# Fitting a minibinder to a BetR domain protein

How can a small protein satisfy exposed backbone, hydrophobic side chains and scattered charges on a single surface? This site on a Paraburkholderia transcription regulator, a BetR N-terminal domain-containing protein, poses that problem to an 87-residue minibinder. All structures and binding changes here are computed, and none has been checked by experiment.

Target sequence: MPDNDMQTDSLAIANRVRNLMERHGVTKRAQASELSRILNLSFSAASRKMKGQLPWDLKQLGSVATHFGETPGVLVESNVDLEESITGEGMLMVSPRPLPCSVWIGDELTGGRSADLVAIQSRGAWQIYPAEIAPAGRIFNVLSVEIRPNLPQLEKPSIAVLDDDIDTHAANNVCDYLNDHGLNATPFYDLLSFREGLKNTTFDAFIIDWLINDDTAEAAIVDIRAAENPSAPIYLLTGQLKSGKARVDDIARVVKQFGCKWIEKPVRMPILFSEISNELGRSAS

Starting binder: MEPFDDYVFNLVLPLRSGDRLALRVAETEDGYQFIIELETADGEIFRRTFSSDEGSVIASGWLFFFRLHDDGTLTLILRDLREEEEQ

Here is the predicted structure of the unmutated complex.
Amino acid sequence: MPDNDMQTDSLAIANRVRNLMERHGVTKRAQASELSRILNLSFSAASRKMKGQLPWDLKQLGSVATHFGETPGVLVESNVDLEESITGEGMLMVSPRPLPCSVWIGDELTGGRSADLVAIQSRGAWQIYPAEIAPAGRIFNVLSVEIRPNLPQLEKPSIAVLDDDIDTHAANNVCDYLNDHGLNATPFYDLLSFREGLKNTTFDAFIIDWLINDDTAEAAIVDIRAAENPSAPIYLLTGQLKSGKARVDDIARVVKQFGCKWIEKPVRMPILFSEISNELGRSAS
Amino acid sequence: MEPFDDYVFNLVLPLRSGDRLALRVAETEDGYQFIIELETADGEIFRRTFSSDEGSVIASGWLFFFRLHDDGTLTLILRDLREEEEQ
């Protein structure tokens, strides 16, 4: 029975209530009396709650927090000071779609240790995964995730952007523009993380640099055409073409074989955005 | 009659235990309802529904907190409450 997980929090919650009361000037001697008044409990019941000997329900936690002008979250949070933790922006890789988020990242998890959520940093961005679907690599503990969707955030088209040029922040810059303009864009910097993203998330369109780590994007395109949305538009970005007919012929072959749209760099983002928006046919009805 | 099959927001967090925690938001005639659901690995479902503009649940060692702000934006916080790291 999982009931024990909720009961084992009683002492931790009592300690947080005590800390809240101390921050608001309630001396240790007065804490049980104050709780008795806030919750309308007998003194003995309040005393047992302060000792972690009785469970707390959410209404009681809400009443205590409201009494002191705090949100209920402060009573159920860990004692970790989130302002002193690593704070970053990232993508929460969950069903049904990845979500932009703010994250607070803890220590690296080594020695086979894991957690329910783990963070992987792929040069300049965090990706937050449930552990069971996380790619291999260096993983970090996730202390907290904050998501601020504008409803209806779930209706935004989901765009994957694959570009290995971390030094120029190429994928992030594309994603930033698209996200500022009403899409939900996710950056990927290597084929491995991209493939894991495809397994766990359905994307509505793809923007992919033709050259990924000394290879072409053909493998990624094959994977896209085999995934859940095989007809999704693919925009191939070309700007590292070497002179020579053979490289143009390779791009032309892939475009014809897999139905891609190619765009020469430098990318003119308002034009790309307009093309994506038209292709996806954002509902007017 | 089925309740809320159309969610305006849906997030599902699979846990290492095999449990799944979900936060879903449904729009009703009276405003938004916030639904926090735990599905255990054995298939048992526990559900809590809120019609308020703020709420929280502790389940499986996680805090789920939400707040609907006056300007219509939604804040969701997912916080792992299991064991603070000893320094």

Each trial mutates the reference, meaning the best binder so far, and its mutations are carried forward only where stated.

## Trial 1: Y32R+E86R

Problem: What follows when arginine replaces the binder's loop Tyr32 and helical Glu86?

Solution: The pair comes out ahead in the prediction and becomes the reference. Tyr32 rests against target Leu151, which Arg32 only grazes, while binder position 86 makes no lasting contact in either form. The binder shifts, bringing its Leu63 onto target Val80. Added positive charge may suit this acidic target, but neither mutation can be credited alone.

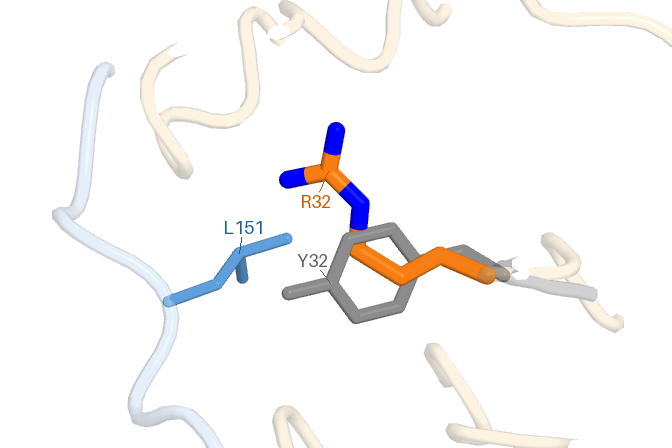
Y32R near target Leu151, with the old binder overlaid on the new pose (old side chain gray, new orange, target blue). Throughout, dashed lines are the polar contacts of just the one model drawn; the discussion ignores those that don't recur across predictions.

## Trial 2: L78I+E85D

Problem: How do conservative swaps in the binder's strand 7 and helix fare?

Solution: A large loss is predicted. Binder Ile78 keeps leucine's backbone hydrogen bond to target Val145, and binder position 85 stays unengaged. The pose moves, giving up contacts with target Val80 and Ala115. Branching near the backbone may fit poorly, though the local contacts do not explain so large an effect.

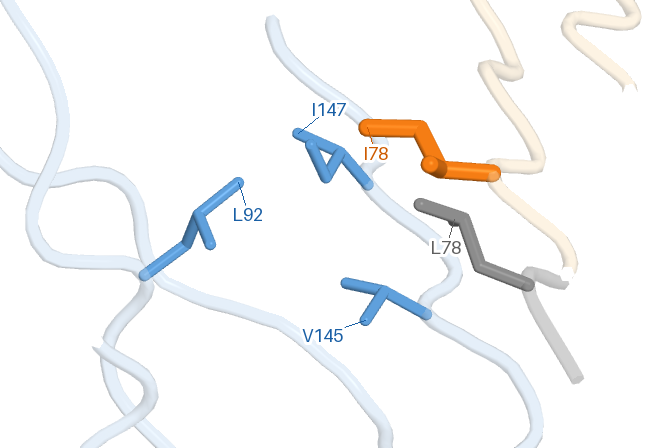
L78I beside target Leu92, Val145 and Ile147.

## Trial 3: I77R+E85H

Problem: What do arginine in strand 7 and histidine in the helix do?

Solution: They are expected to reduce affinity. Binder Ile77 touches target Glu146; Arg77 adds a salt bridge to it and reaches target Leu82 and Trp104. Binder His85 finds no steady partner. As the pose changes, binder Leu63 leaves target Val80, so losses elsewhere may outweigh the new charge pair.

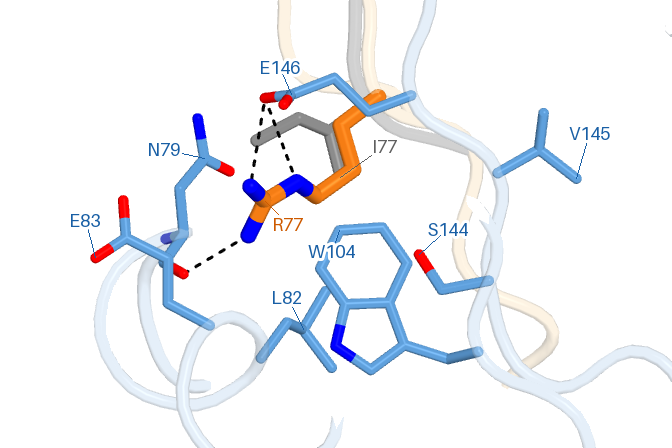
I77R among target Leu82, Trp104 and Glu146, with the old binder overlaid on the new pose.

## Trial 4: I77V+E83F

Problem: What if binder Ile77 shrinks and helical Glu83 turns aromatic?

Solution: The calculation strongly disfavors this. Val77 still meets target Glu146, but Phe83 loses glutamate's hydrogen bond to target Asn141 and its contact with target Ala115. Binder Leu74 also loses its backbone bond to target Pro149. A ring's inability to replace the polar bond may contribute.

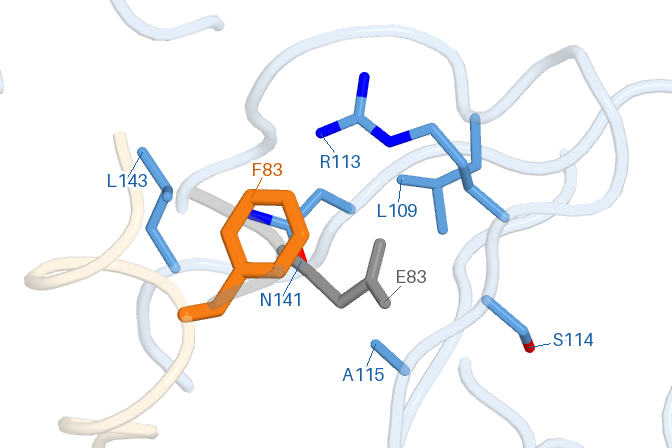
E83F near target Ala115 and Asn141.

## Trial 5: E27L+G61N

Problem: How do leucine in strand 2 and asparagine in a loop affect binding?

Solution: They give a predicted gain and join the reference. Binder Glu27 lies against target Leu154, whereas Leu27 meets target Pro152, a plausible nonpolar match. Binder Asn61 brushes target Asp9, where glycine had no partner. In the shifted pose, binder Gly31 gains a backbone bond to target Glu155, while those to target Pro149 and Leu143 lapse. The mutations' contributions cannot be separated.

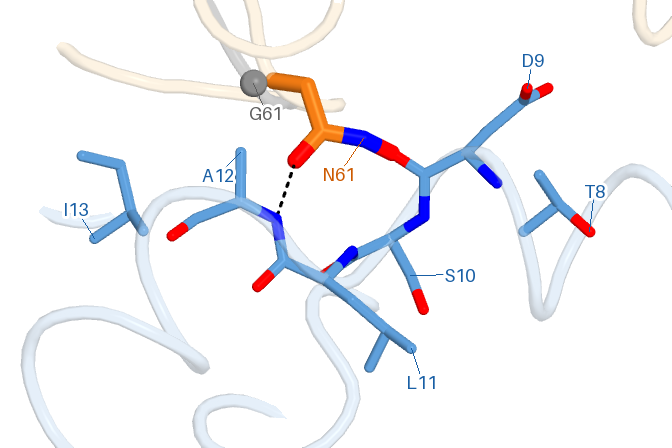
G61N near target Asp9, with the old binder overlaid on the new pose.

## Trial 6: F46Y+L76Y

Problem: What comes of placing tyrosines in strands 4 and 7?

Solution: The pair is predicted to be very damaging. Binder Phe46 sits against target Pro55, but Tyr46 merely skims target Pro2. Binder Tyr76 retains leucine's backbone bond and contact with target Ile147 and adds target Pro149. Hydroxyl groups or extra bulk may suit these nonpolar spots poorly.

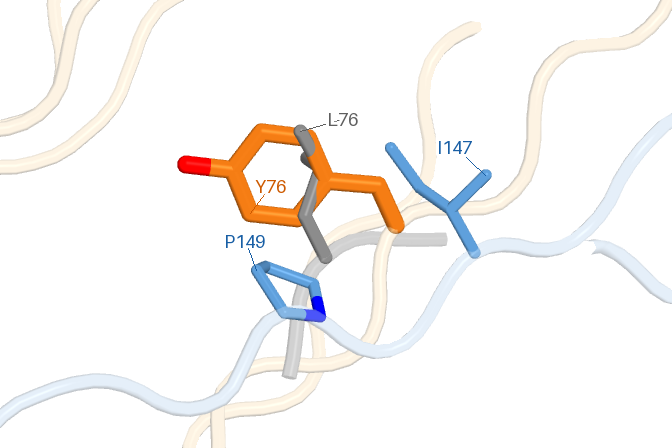
L76Y beside target Ile147 and Pro149.

## Trial 7: I58V+L74V

Problem: What happens when side chains in strands 5 and 7 shorten to valine?

Solution: The variant comes out behind in the prediction. Binder Val58 loses isoleucine's contact with target Ile13. Binder Val74 trades leucine's contact with target Leu151 for glancing ones around target Pro149. The shorter side chains probably bury less hydrophobic surface.

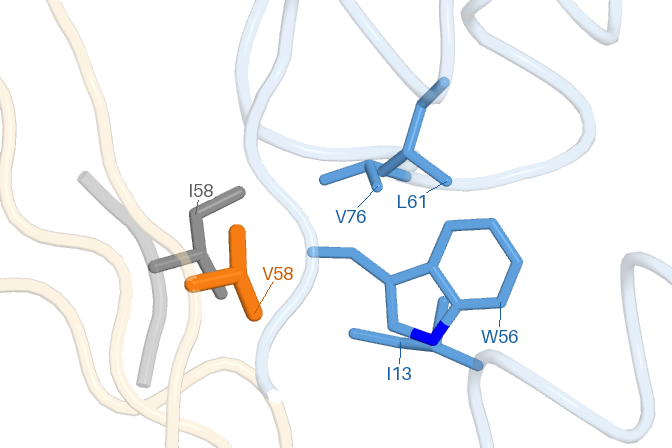
I58V with target Ile13, Trp56, Leu61 and Val76.

## Trial 8: V8Y+R79L

Problem: How does tyrosine in strand 1 combine with leucine in strand 7?

Solution: Affinity is expected to fall sharply. Binder Val8 touches target Pro152, while Tyr8 has no stable partner. Binder Arg79 hydrogen-bonds to the backbone of target Asn79 and lies along target Trp104 and Ser144; leucine cannot donate that bond and instead meets target Val76 and Glu77. Either loss could matter.

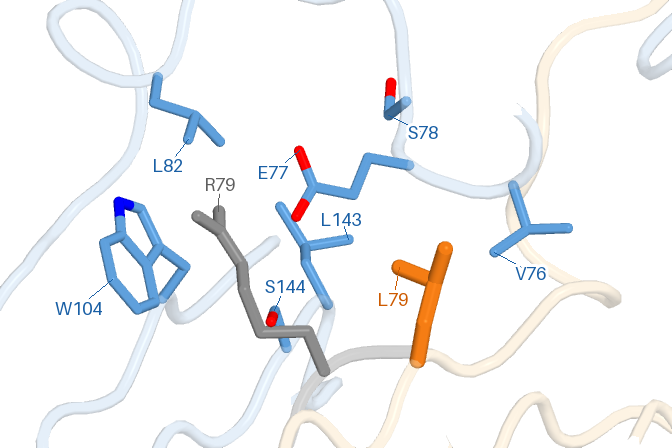
R79L among target Val76, Glu77, Trp104 and Ser144.

## Trial 9: S56D+L76V

Problem: What is the effect of aspartate in strand 5 and valine in strand 7?

Solution: They are predicted to be tolerated, with no clear change, and the reference stands. Binder Asp56 drops serine's faint contacts with target Asp57 and Leu58. Binder Val76 preserves the backbone bond and packing with target Ile147 and reaches target Pro149. Tyrosine has the same partners in trial 6, so that predicted loss may reflect its size, its polarity or the accompanying F46Y.

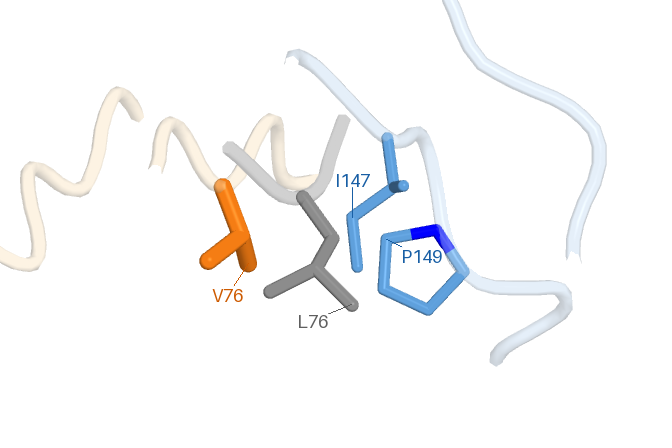
L76V beside target Ile147 and Pro149.

## Trial 10: V25L+E84I

Problem: What does more hydrophobic character in strand 2 and the helix bring?

Solution: The prediction is about level, so the reference stays. Binder position 25 only grazes target Leu151 either way, and binder position 84 switches from target Asn79 to Leu143. A backbone bond to target Leu143 returns while contacts with target Pro96 and Pro152 are lost, possibly an even trade.

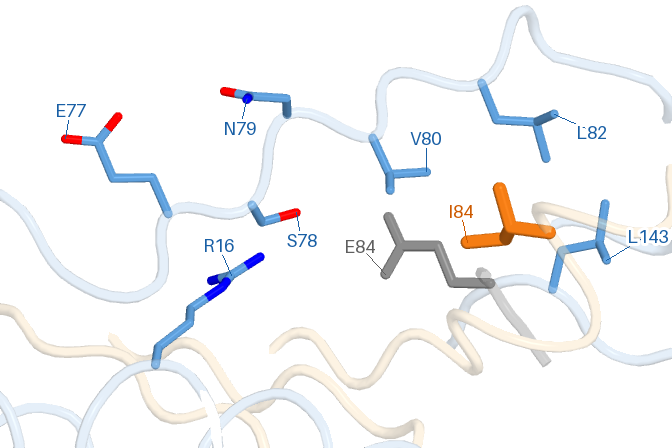
E84I near target Asn79 and Leu143.

## Trial 11: G31W+L74W

Problem: How does the binder respond to tryptophan at loop position 31 and strand position 74?

Solution: It falls far behind in the prediction. Trp31 loses glycine's backbone bond to target Glu155, and neighboring binder Arg32 loses its salt bridge to target Asp204. Trp74 meets target Pro149 in place of Leu151. The loop may need glycine's flexibility, though either ring could displace the binder.

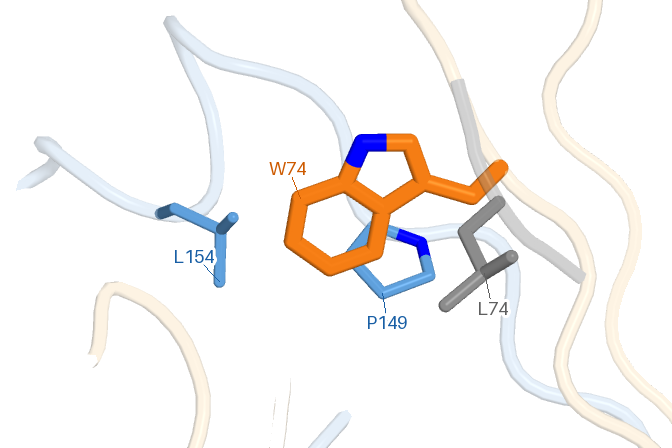
L74W with target Pro149 and Leu154, the old binder overlaid on the new pose.

## Trial 12: Q33K+L81A

Problem: What results from a loop lysine and a helical alanine?

Solution: The calculation disfavors them. Binder Gln33 skims target Leu154, whereas Lys33 hydrogen-bonds to the backbone of target Gly281. Binder position 81, previously free, now brushes target Leu58. Meanwhile binder Glu83 leaves target Ala115, and binder Gln87 loses packing against target Asp107 and Leu143, which may cost more than the new bond supplies.

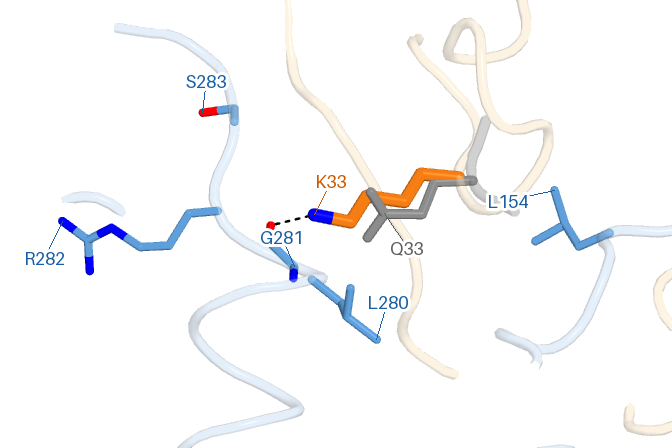
Q33K with target Leu154 and Gly281, the old binder overlaid on the new pose.

## Trial 13: N61Y+R79L

Problem: How does R79L fare alongside a loop tyrosine?

Solution: The result is a large predicted loss. Binder Tyr61 gives up asparagine's light touch on target Asp9. Binder Leu79 keeps target Ser144 but loses target Trp104 and the bond to target Asn79. Together with trial 8, this points toward arginine's importance, although R79L is never tested alone.

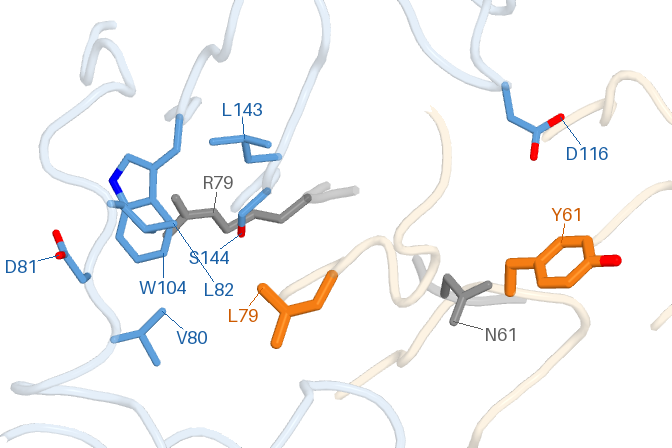
R79L and N61Y with target Val80, Trp104 and Ser144.

## Trial 14: L11T+A59Y

Problem: What do threonine in strand 1 and tyrosine in strand 5 change?

Solution: They are strongly disfavored by the calculation, which finds no reliable placement for the binder. In the reference, binder Leu11 rests on target Val94 and binder Ala59 has no steady target contact. Lost hydrophobic contact or crowding by tyrosine is conceivable, but no trustworthy new contacts are available to decide.

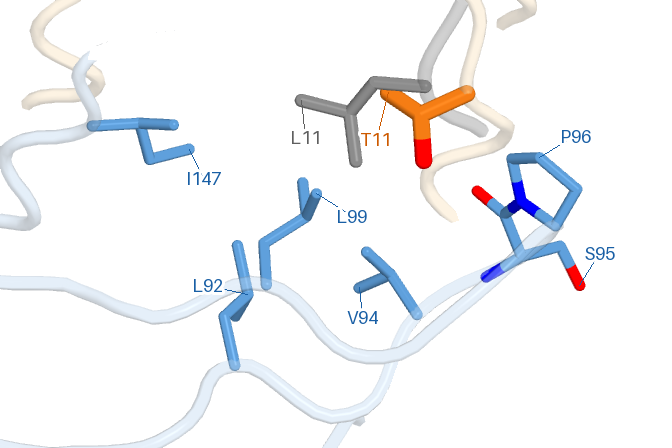
L11T near target Val94 and Leu99, with the variant overlaid on the earlier pose.

## The resulting design

The best design is that of trial 5, carrying E27L+Y32R+G61N+E86R. It comes out far ahead of the start in the prediction, with a confidently modelled interface.

Final binder: MEPFDDYVFNLVLPLRSGDRLALRVALTEDGRQFIIELETADGEIFRRTFSSDEGSVIASNWLFFFRLHDDGTLTLILRDLREEERQ

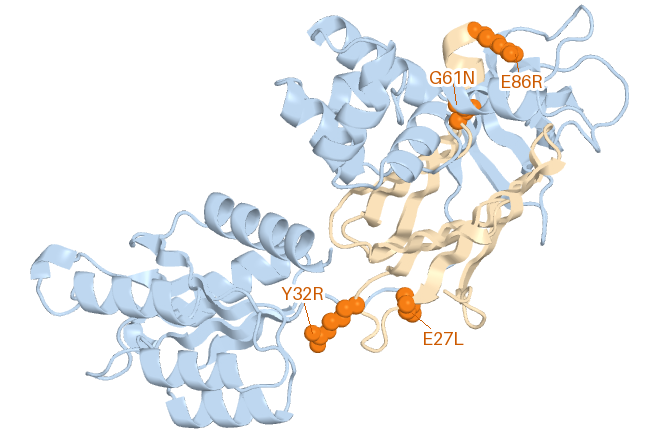
The final complex, with the target pale blue, the binder pale orange and the mutated side chains as orange spheres.

## What this target wants

The predictions favor backbone pairing: binder Leu76 and Leu78 with target Ile147 and Val145, binder Val12 with target Ser95, and binder Gly31 with target Glu155. Around these bonds they favor fitted nonpolar side chains, including binder Val8, Leu11, Leu27, Phe46, Ile58, Leu74 and Ile77, with valine also tolerated at 76.

Polar anchors complete the modelled interface. Binder Arg32 pairs with target Asp204, binder Arg79 bonds to target Asn79, and binder Glu83 lies against target Asn141. Binder Arg16, Trp62 and Arg82, none of them varied here, converge on target Asp116.

Because the mutations come in pairs, the warnings are inferences. The predictions argue against bulky aromatics at binder positions 8, 31, 74, 76 and 83, shorter side chains at 58 and 74, isoleucine at 78 and leucine at 79. They favor preserving the broad interface over adding one attractive bond at its expense.